Biochemist: The target is DNA-directed RNA polymerase subunit Rpo4 from the TACK group, with this sequence: MMDLAERGPQNRRALTLAEVKALVFDRWSSSVESLTLDQRRLLIYLSKFTKVSDPKRAREAVEELMNRFKLKEEHAVMIVNILPEDEEELRAYLFKDYPLLSQQDYKEMLNLLKSLRE

The starting minibinder is: QSLPKRSAKVRLGPPGSPPSRPIYVYLDEGGLFYLGENDGDDGAEIYEDEDEEDEEEEEADDDDDDEAAVSFAELLDEAYKAFKERQRRYAQ

The two are predicted to dock like this:
Amino acid sequence: MMDLAERGPQNRRALTLAEVKALVFDRWSSSVESLTLDQRRLLIYLSKFTKVSDPKRAREAVEELMNRFKLKEEHAVMIVNILPEDEEELRAYLFKDYPLLSQQDYKEMLNLLKSLRE
Amino acid sequence: QSLPKRSAKVRLGPPGSPPSRPIYVYLDEGGLFYLGENDGDDGAEIYEDEDEEDEEEEEADDDDDDEAAVSFAELLDEAYKAFKERQRRYAQ
């Protein structure tokens, strides 16, 4: 069911925005004036769209989404990045790839995601 | 399986970064970010050649014969637009 062959040791790991922000802030904070244009663009993007402040909690939520609802990593990461606020938004994102998820599944996902906001 | 999606990367490495393999943040067409190393010959072909600045292989202007090259700025702009559209749709 999972594409194990594609997720081998050399596959890139999908990151939440919180994780990306933490990584770049940790590494770029001492050299902000020497960043390339693309690095600066990424900083601006992260400052505008990162909704989850704690990268550890964001990753834990990704793992919980994957374990409890069998979401692929890419989908779980995107859900945490978007942080949908209601079932309609969440279903619109997941229904194409996960048609068997129940309403209870969506409600449980939303509760998990709400905890990340606050 | 061959590689279907376009992606672009920006170097994560700070001052004094480790020498063996640089780490990059990749961004794909779907707006997802990945952490990774530049393994094998892949990404090197895109940016390494231009970095050589032999400017002769083609004019330094980027008549880029790799043509499939995708800039990080373009992908980031697409992700920015998609994110704003979602905010508009759901935030009222």

Structural biologist: Every structure and outcome here is computed, with no experimental confirmation.

Biochemist: Is Asp39Pro + Glu67Pro + Gln87His likely to harm binding?

Structural biologist: No, it is predicted to be neutral. Binder positions 39 and 67 lie in loops and make no lasting target contact, before or after. In the second helix, His87 gains packing and a hydrogen bond with target Glu89, but the design as a whole is no better. The starting sequence remains the current lead.

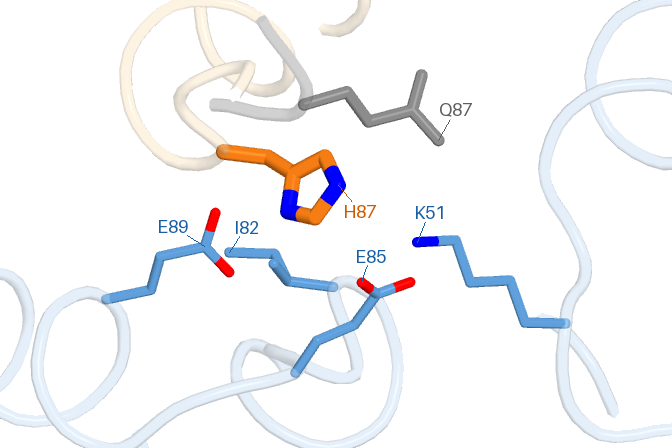
Gln87His near target Ile82, Glu85 and Glu89, with the old binder laid onto the new pose, the old side chain gray, the new one orange and target residues blue. These views use one predicted model apiece and draw its polar contacts as dashes; the text goes by what most predictions agree on, which may be fewer bonds.

Biochemist: Does Asp39Ser + Phe72Ile gain or lose affinity compared with the current lead?

Structural biologist: It is predicted to lose affinity, so it is dropped. Binder Asp39 has no stable partner, whereas Phe72, in the second helix, rests against target Asp38 and Leu42. The smaller, branched isoleucine may fill that space poorly, but the variant cannot be placed reliably and the mutations aren't separated.

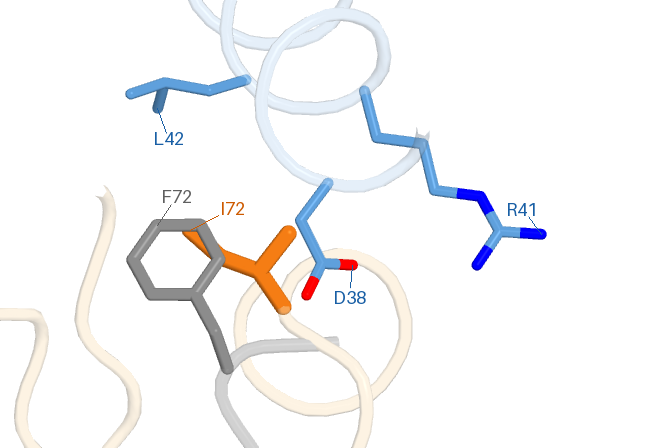
Phe72Ile with target Asp38, Arg41 and Leu42.

Biochemist: Suppose Leu32Phe + Phe33Met were present. Would this be a poorer binder?

Structural biologist: Yes, a poorer one in the prediction, and we keep neither. Both sit in the binder's third strand. Leu32 lies against target Glu74, Val77 and Met78. Phe33 pairs its backbone with target Leu15 and nestles among Leu17, Val20, Leu42 and Tyr45. Flexible methionine may fill that hydrophobic pocket less well, or Phe32 may be too bulky; the new arrangement is too uncertain to tell.

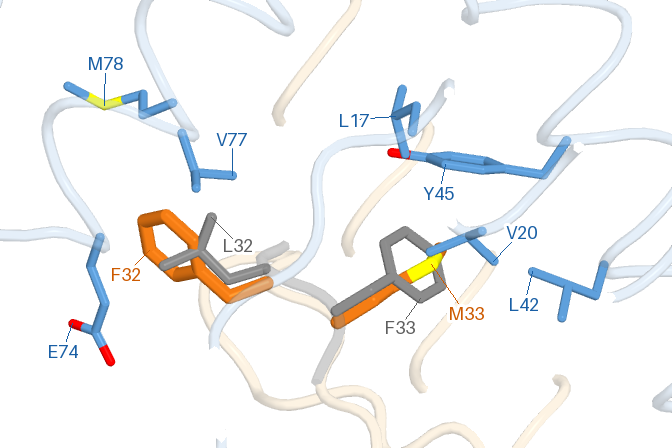
Leu32Phe + Phe33Met with target Leu17, Val20, Leu42, Tyr45, Val77 and Met78.

Biochemist: If Leu12Tyr + Leu35Trp were the only difference, would binding remain the same?

Structural biologist: No, it is expected to decrease, and the current lead stands. The binder's loop residue Leu12 touches target Val24 and Arg27 and hydrogen-bonds through its backbone to Trp28. Leu35, in the third strand, meets target Leu23. Large aromatics could crowd either site, though no dependable complex emerges to show it.

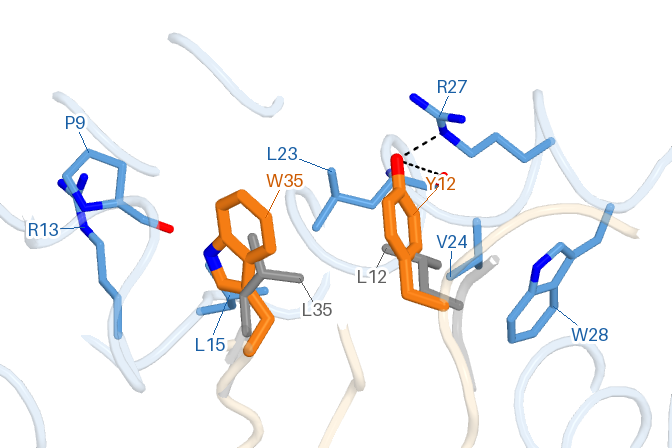
Leu12Tyr + Leu35Trp with target Leu15, Leu23, Val24, Arg27 and Trp28.

Biochemist: How would Phe83Glu change the interaction?

Structural biologist: It is predicted to strengthen it. In the binder's second helix, Phe83 lies against target Phe49, Lys51 and Ile82. Glutamate gives up Ile82 but still touches Phe49 and forms a salt bridge with Lys51, so a negative charge plausibly suits this spot better than a ring. The binder also shifts, bringing its Lys84 onto target Phe49 and its Leu35 off target Leu23. This becomes the current lead.

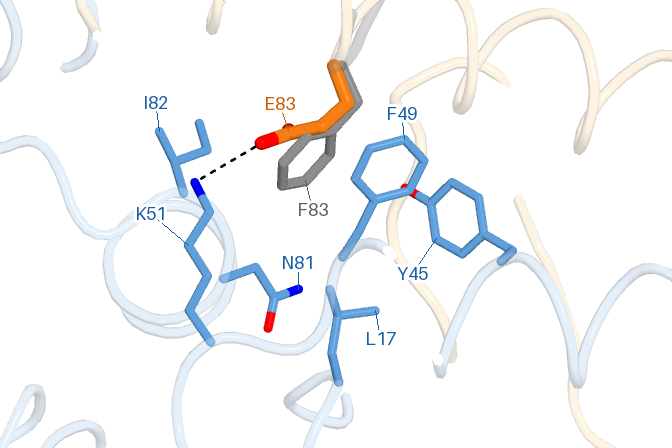
Phe83Glu with target Phe49, Lys51 and Ile82.

Biochemist: Does Phe33Tyr + Phe72Tyr + Arg86Lys hold the target more tightly?

Structural biologist: Seemingly not; its predicted grip loosens sharply, and it is discarded. Binder Phe33 and Phe72 both border target Leu42, and burying a hydroxyl without a partner is costly, especially in a pocket like Phe33's. Shortening binder Arg86, in the second helix, might also disturb its packing with target Ile82 and Tyr93. Without a trustworthy structure, these remain guesses.

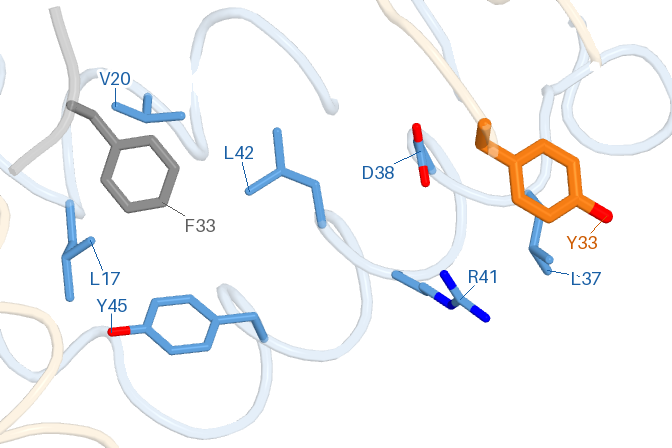
Phe33Tyr with target Leu17, Val20, Leu42 and Tyr45, the variant laid onto the earlier design's pose.

Biochemist: Is Gln1Asn likely to be harmful?

Structural biologist: No, it is likely neutral in the model. Neither amide engages the target from the binder's N-terminus. Binder Leu12 picks up packing with target Trp28, to no evident benefit, and we keep Gln1.

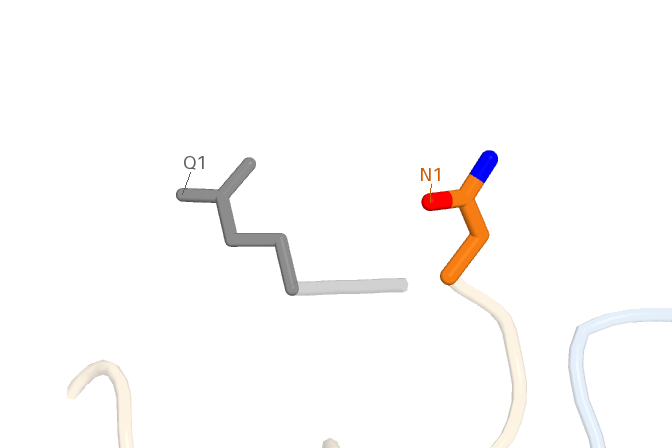
Gln1Asn, with the old binder laid onto the new pose and no target residue close enough to draw.

Biochemist: Does Tyr34Leu + Tyr80Glu + Arg86Trp gain or lose affinity?

Structural biologist: It loses a great deal of predicted affinity and is set aside. Binder Tyr34 lies along the target strand at Arg12, Arg13 and Ala14. Tyr80, in the second helix, covers target Tyr45, Lys48 and Phe49 and hydrogen-bonds to Lys48. Removing both rings probably sacrifices packing, while tryptophan puts bulk where Arg86 meets target Ile82 and Tyr93. The variant's placement is unresolved, so I can't divide the blame.

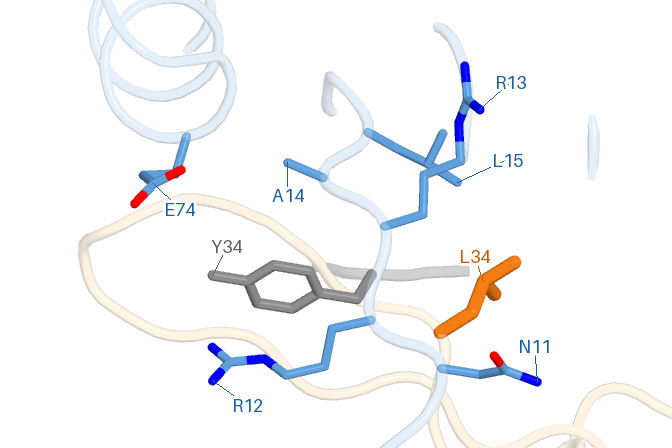
Tyr34Leu with target Arg12, Arg13 and Ala14.

Biochemist: Suppose we had Gly13Asp + Tyr80Trp. Would it bind more poorly?

Structural biologist: No, it is predicted to bind better, and it becomes the current lead. Binder Trp80 loses the hydrogen bond to target Lys48 but still covers Tyr45, Lys48 and Phe49, and now reaches Ile44. In the loop, Gly13 grazes target Arg27 and Trp28, and Asp13 grazes Trp28 and Gln39. Binder Pro14 also settles on target Arg27, and Leu35 regains target Leu23. The broader ring is an appealing explanation, but it isn't tested alone.

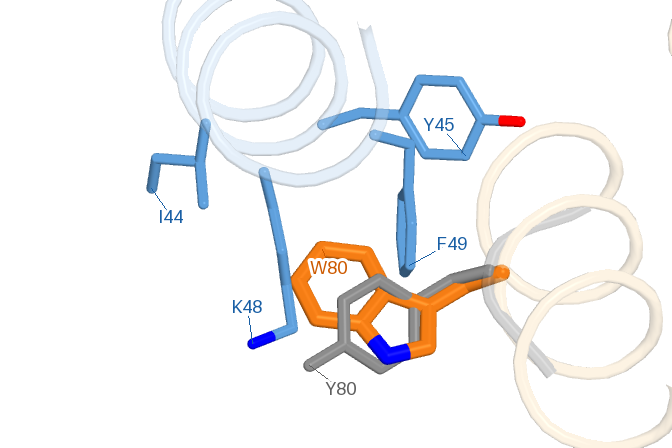
Tyr80Trp with target Ile44, Tyr45, Lys48 and Phe49.

Biochemist: With Val10Leu as the only difference, would binding stay the same?

Structural biologist: Yes, about the same by prediction, so Val10 stays. From the binder's first strand, the longer leucine keeps target Asp38 and Gln39 and adds Leu42. The adjoining loop rearranges: Asp13 gains a backbone hydrogen bond to target Gln39 and Pro14 moves from target Arg27 to Trp28, while Leu12 leaves target Val24 and Arg27. The gains and losses may cancel.

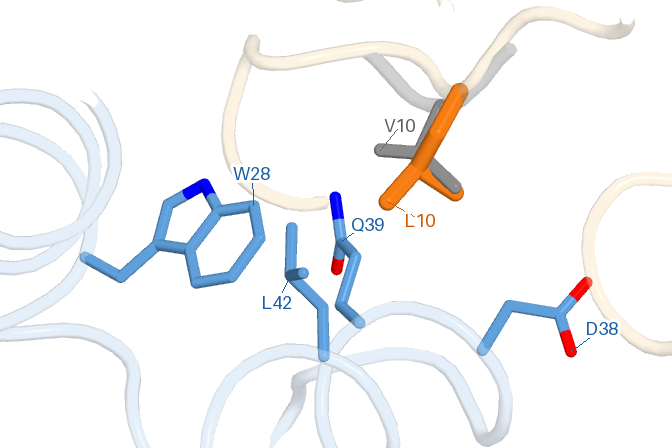
Val10Leu with target Asp38, Gln39 and Leu42.

Biochemist: How would Asp13Asn + Glu83Gln + Gln87His affect the interaction?

Structural biologist: They are expected to weaken it, and none is adopted. Binder Gln83 keeps target Phe49 and gains packing and a hydrogen bond with Tyr45, but the salt bridge to Lys51 is gone. Asn13 skims the same target residues as Asp13, and His87 loses Gln87's faint contact with Phe49. The missing charge at 83 is my main suspect, though it isn't isolated.

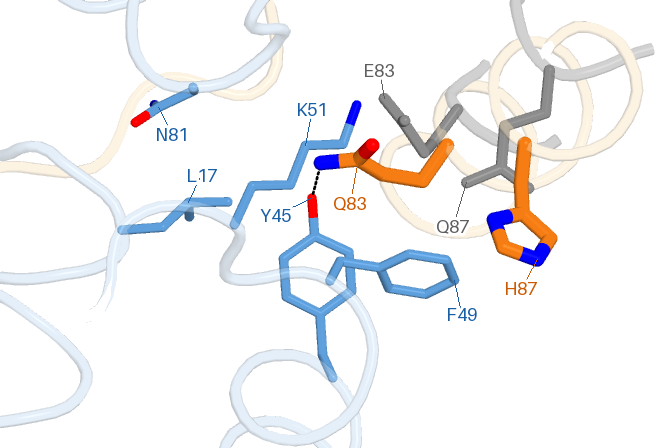
Glu83Gln + Gln87His with target Tyr45, Phe49 and Lys51.

Biochemist: Does Leu32Gln + Asn38Asp grip the target more tightly?

Structural biologist: Seemingly not; the modelled grip stays similar, and the current lead is unchanged. Binder Gln32 gives up leucine's packing with target Ala14, Val77 and Met78, but stays against Glu74 and hydrogen-bonds to its backbone, which may compensate. The binder's loop position 38 has no regular partner either way.

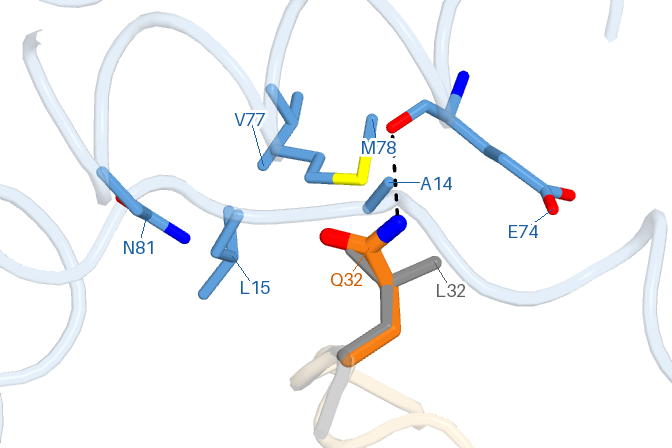
Leu32Gln with target Ala14, Glu74, Val77 and Met78.

Biochemist: Is Val10Leu + Ile23Leu + Gly36Ile likely to harm binding?

Structural biologist: No, it is predicted to help, and all three are carried forward. Binder Leu10 again reaches target Leu42, with much the same loop rearrangement, and Pro14 also meets target Ser31. Binder Leu23, in a loop, gains a contact with target Arg27 that Ile23 lacked. Ile36, in the third strand, just brushes target Asn11, where glycine had no contact. Since Val10Leu alone is neutral, the gain presumably needs at least one of the others.

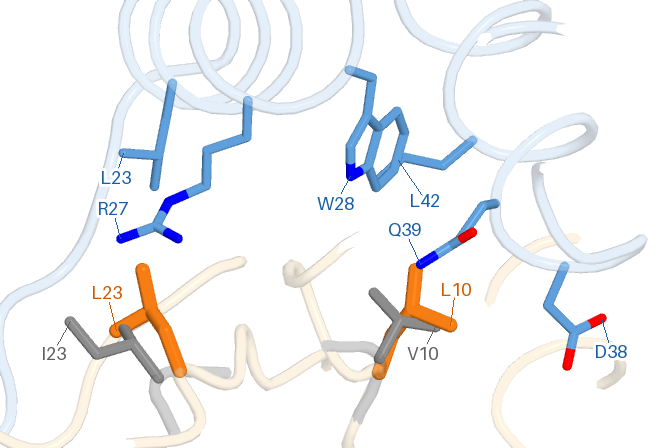
Val10Leu + Ile23Leu with target Arg27, Asp38, Gln39 and Leu42.

Biochemist: Does Lys5Glu + Glu85Arg gain or lose affinity?

Structural biologist: Neither; predicted affinity is conserved, and we pass over both. The binder's loop position 5 and helix position 85 stay clear of the target with either charge, which probably explains the tolerance. Binder Lys84 slips off target Phe49 at no apparent cost.

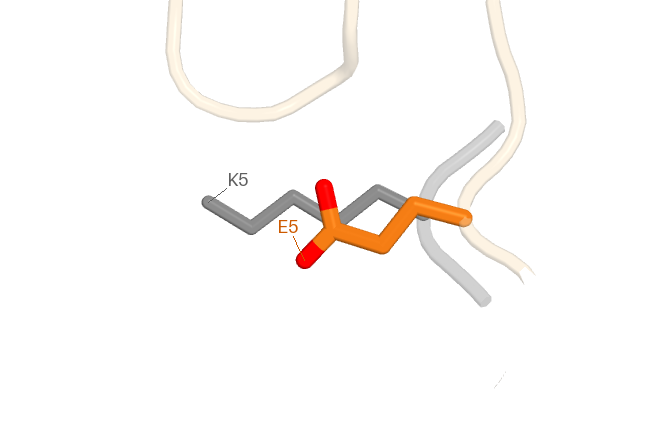
Lys5Glu, with no target residue close enough to draw.

Biochemist: Would Ser7Met + Glu37Asp make it a poorer binder?

Structural biologist: No, it is modelled as about equally good, and we stay with the current lead. In the binder's first strand, Met7 grazes target Arg12, where serine had no contact. In a loop, Asp37 loses Glu37's backbone pairing with target Asn11. Binder Tyr34 gains target Arg13, Ala14 and a hydrogen bond to Glu74, while Leu32 loses Ala14 and Val77. It looks like an even trade.

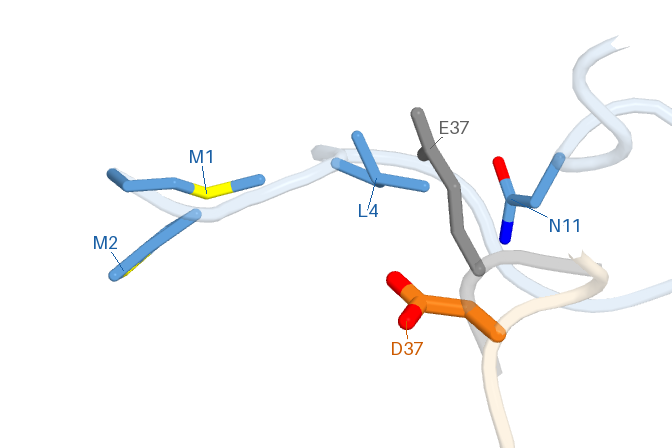
Glu37Asp with target Met1, Met2, Leu4 and Asn11.

Biochemist: If Leu32Ser + Leu76Phe + Gln92Phe were the only difference, would binding hold steady?

Structural biologist: No, it is predicted to fall steeply, so these are rejected. Binder Ser32 loses all of leucine's contacts; unlike glutamine, it may be too short to make substitutes. Phe76, in the second helix, meets target Arg41, Leu42 and Tyr45 just as leucine does, though its bulk could strain the fit. At the binder's C-terminus, Phe92 loses a slight contact with target Glu85. New contacts elsewhere, including a salt bridge from binder Asp77 to target Arg41, don't rescue it.

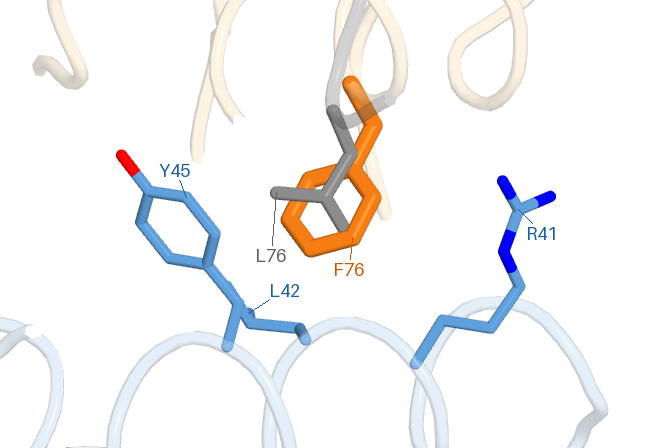
Leu76Phe with target Arg41, Leu42 and Tyr45.

Biochemist: What would Ala79Tyr do to the interaction?

Structural biologist: It would weaken it greatly, by prediction, and Ala79 stays. That alanine, in the binder's second helix, sits against target Tyr45. Tyrosine makes only glancing contact there, and binder Leu32 loses target Met78. I infer that the helix needs a small side chain here to lie close.

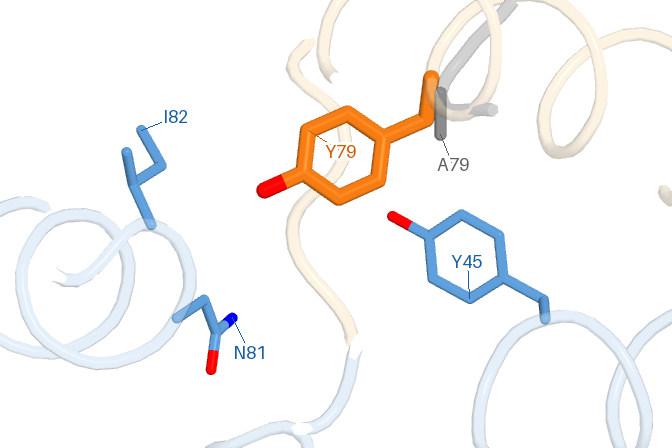
Ala79Tyr with target Tyr45, Asn81 and Ile82.

Biochemist: Does Leu23Ile hold on more tightly?

Structural biologist: Seemingly not; the computed grip is similar, and Leu23 is retained. Either isomer rests on target Arg27, and small gains around binder Glu37 and Arg86 make no clear difference. Because this reverses Ile23Leu, the earlier improvement probably involves Gly36Ile, perhaps together with Val10Leu. Its slight contact doesn't explain why, though isoleucine generally favors a strand more than glycine does.

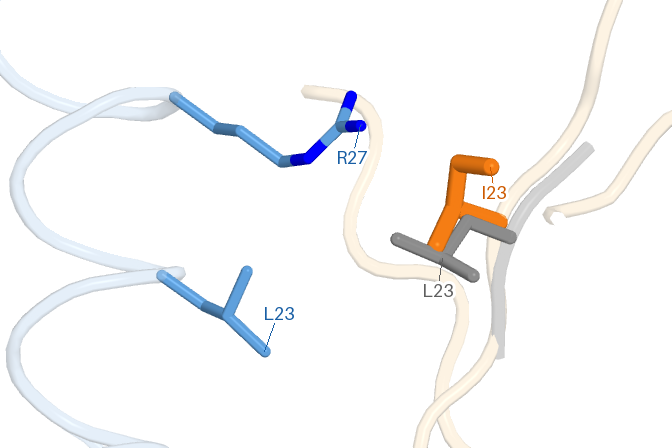
Leu23Ile with target Leu23 and Arg27.

Biochemist: Is Glu45Ala likely to be harmful?

Structural biologist: No, it is predicted to be neutral, and it isn't taken up. This position in the binder's first helix is off the interface with either residue. Binder Pro14 and Leu23 lose target Ser31 and Arg27, respectively, and binder Lys84 nears the like-charged target Lys48, all without a clear penalty.

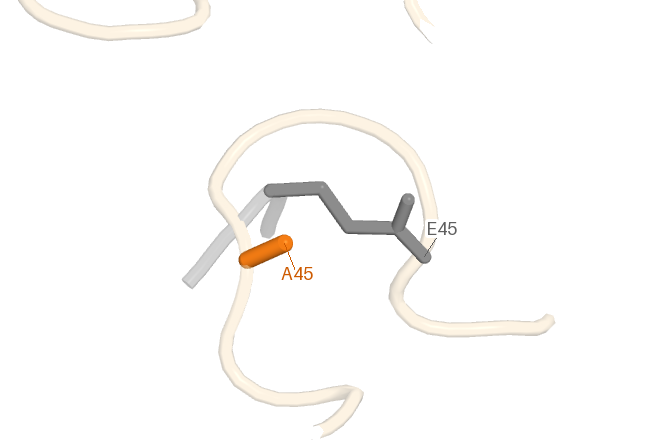
Glu45Ala, with no target residue close enough to draw.

Biochemist: Which design is best overall?

Structural biologist: The one carrying Val10Leu + Gly13Asp + Ile23Leu + Gly36Ile + Tyr80Trp + Phe83Glu. It is predicted to bind far better than the start, with a confidently modelled interface. Its sequence is: QSLPKRSAKLRLDPPGSPPSRPLYVYLDEGGLFYLIENDGDDGAEIYEDEDEEDEEEEEADDDDDDEAAVSFAELLDEAWKAEKERQRRYAQ

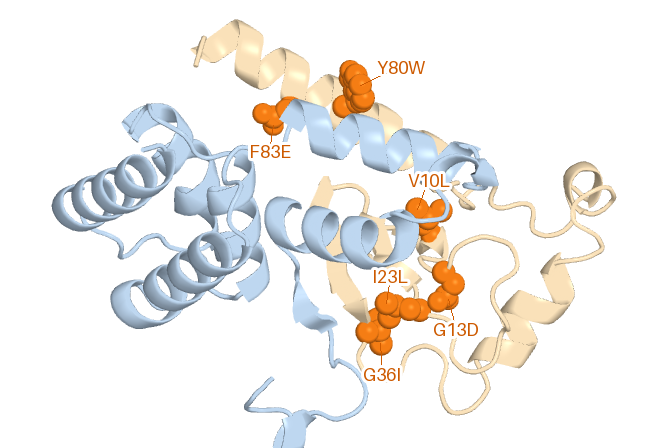
The whole final complex, with the target pale blue, the binder pale orange and side chains that differ from the start as orange spheres.

Biochemist: So what does this target want from a binder?

Structural biologist: The predictions favor a strand whose backbone pairs with target Asn11, Arg13 and Leu15, with binder Phe33 in the hydrophobic pocket and Tyr34 against target Arg12. Position 32 accepts leucine or glutamine, and isoleucine appears useful at 36.

Along the second helix, they favor Leu76 and a small Ala79 against target Tyr45, a broad aromatic at 80 over Ile44 to Phe49, and glutamate at 83 facing Lys51. Binder residues 10 to 15 add backbone hydrogen bonds to target Trp28 and Gln39, and in the final model Asp13 forms a salt bridge with target Arg27.

The clearest thing to avoid is bulk at binder position 79. On the weaker evidence of combined mutations, the predictions also disfavor replacing Phe33, Tyr34 or Phe72, large aromatics at 12, 35 or 76, serine at 32, glutamate at 80 and removing the charge at 83. Changes away from the interface offer little predicted gain.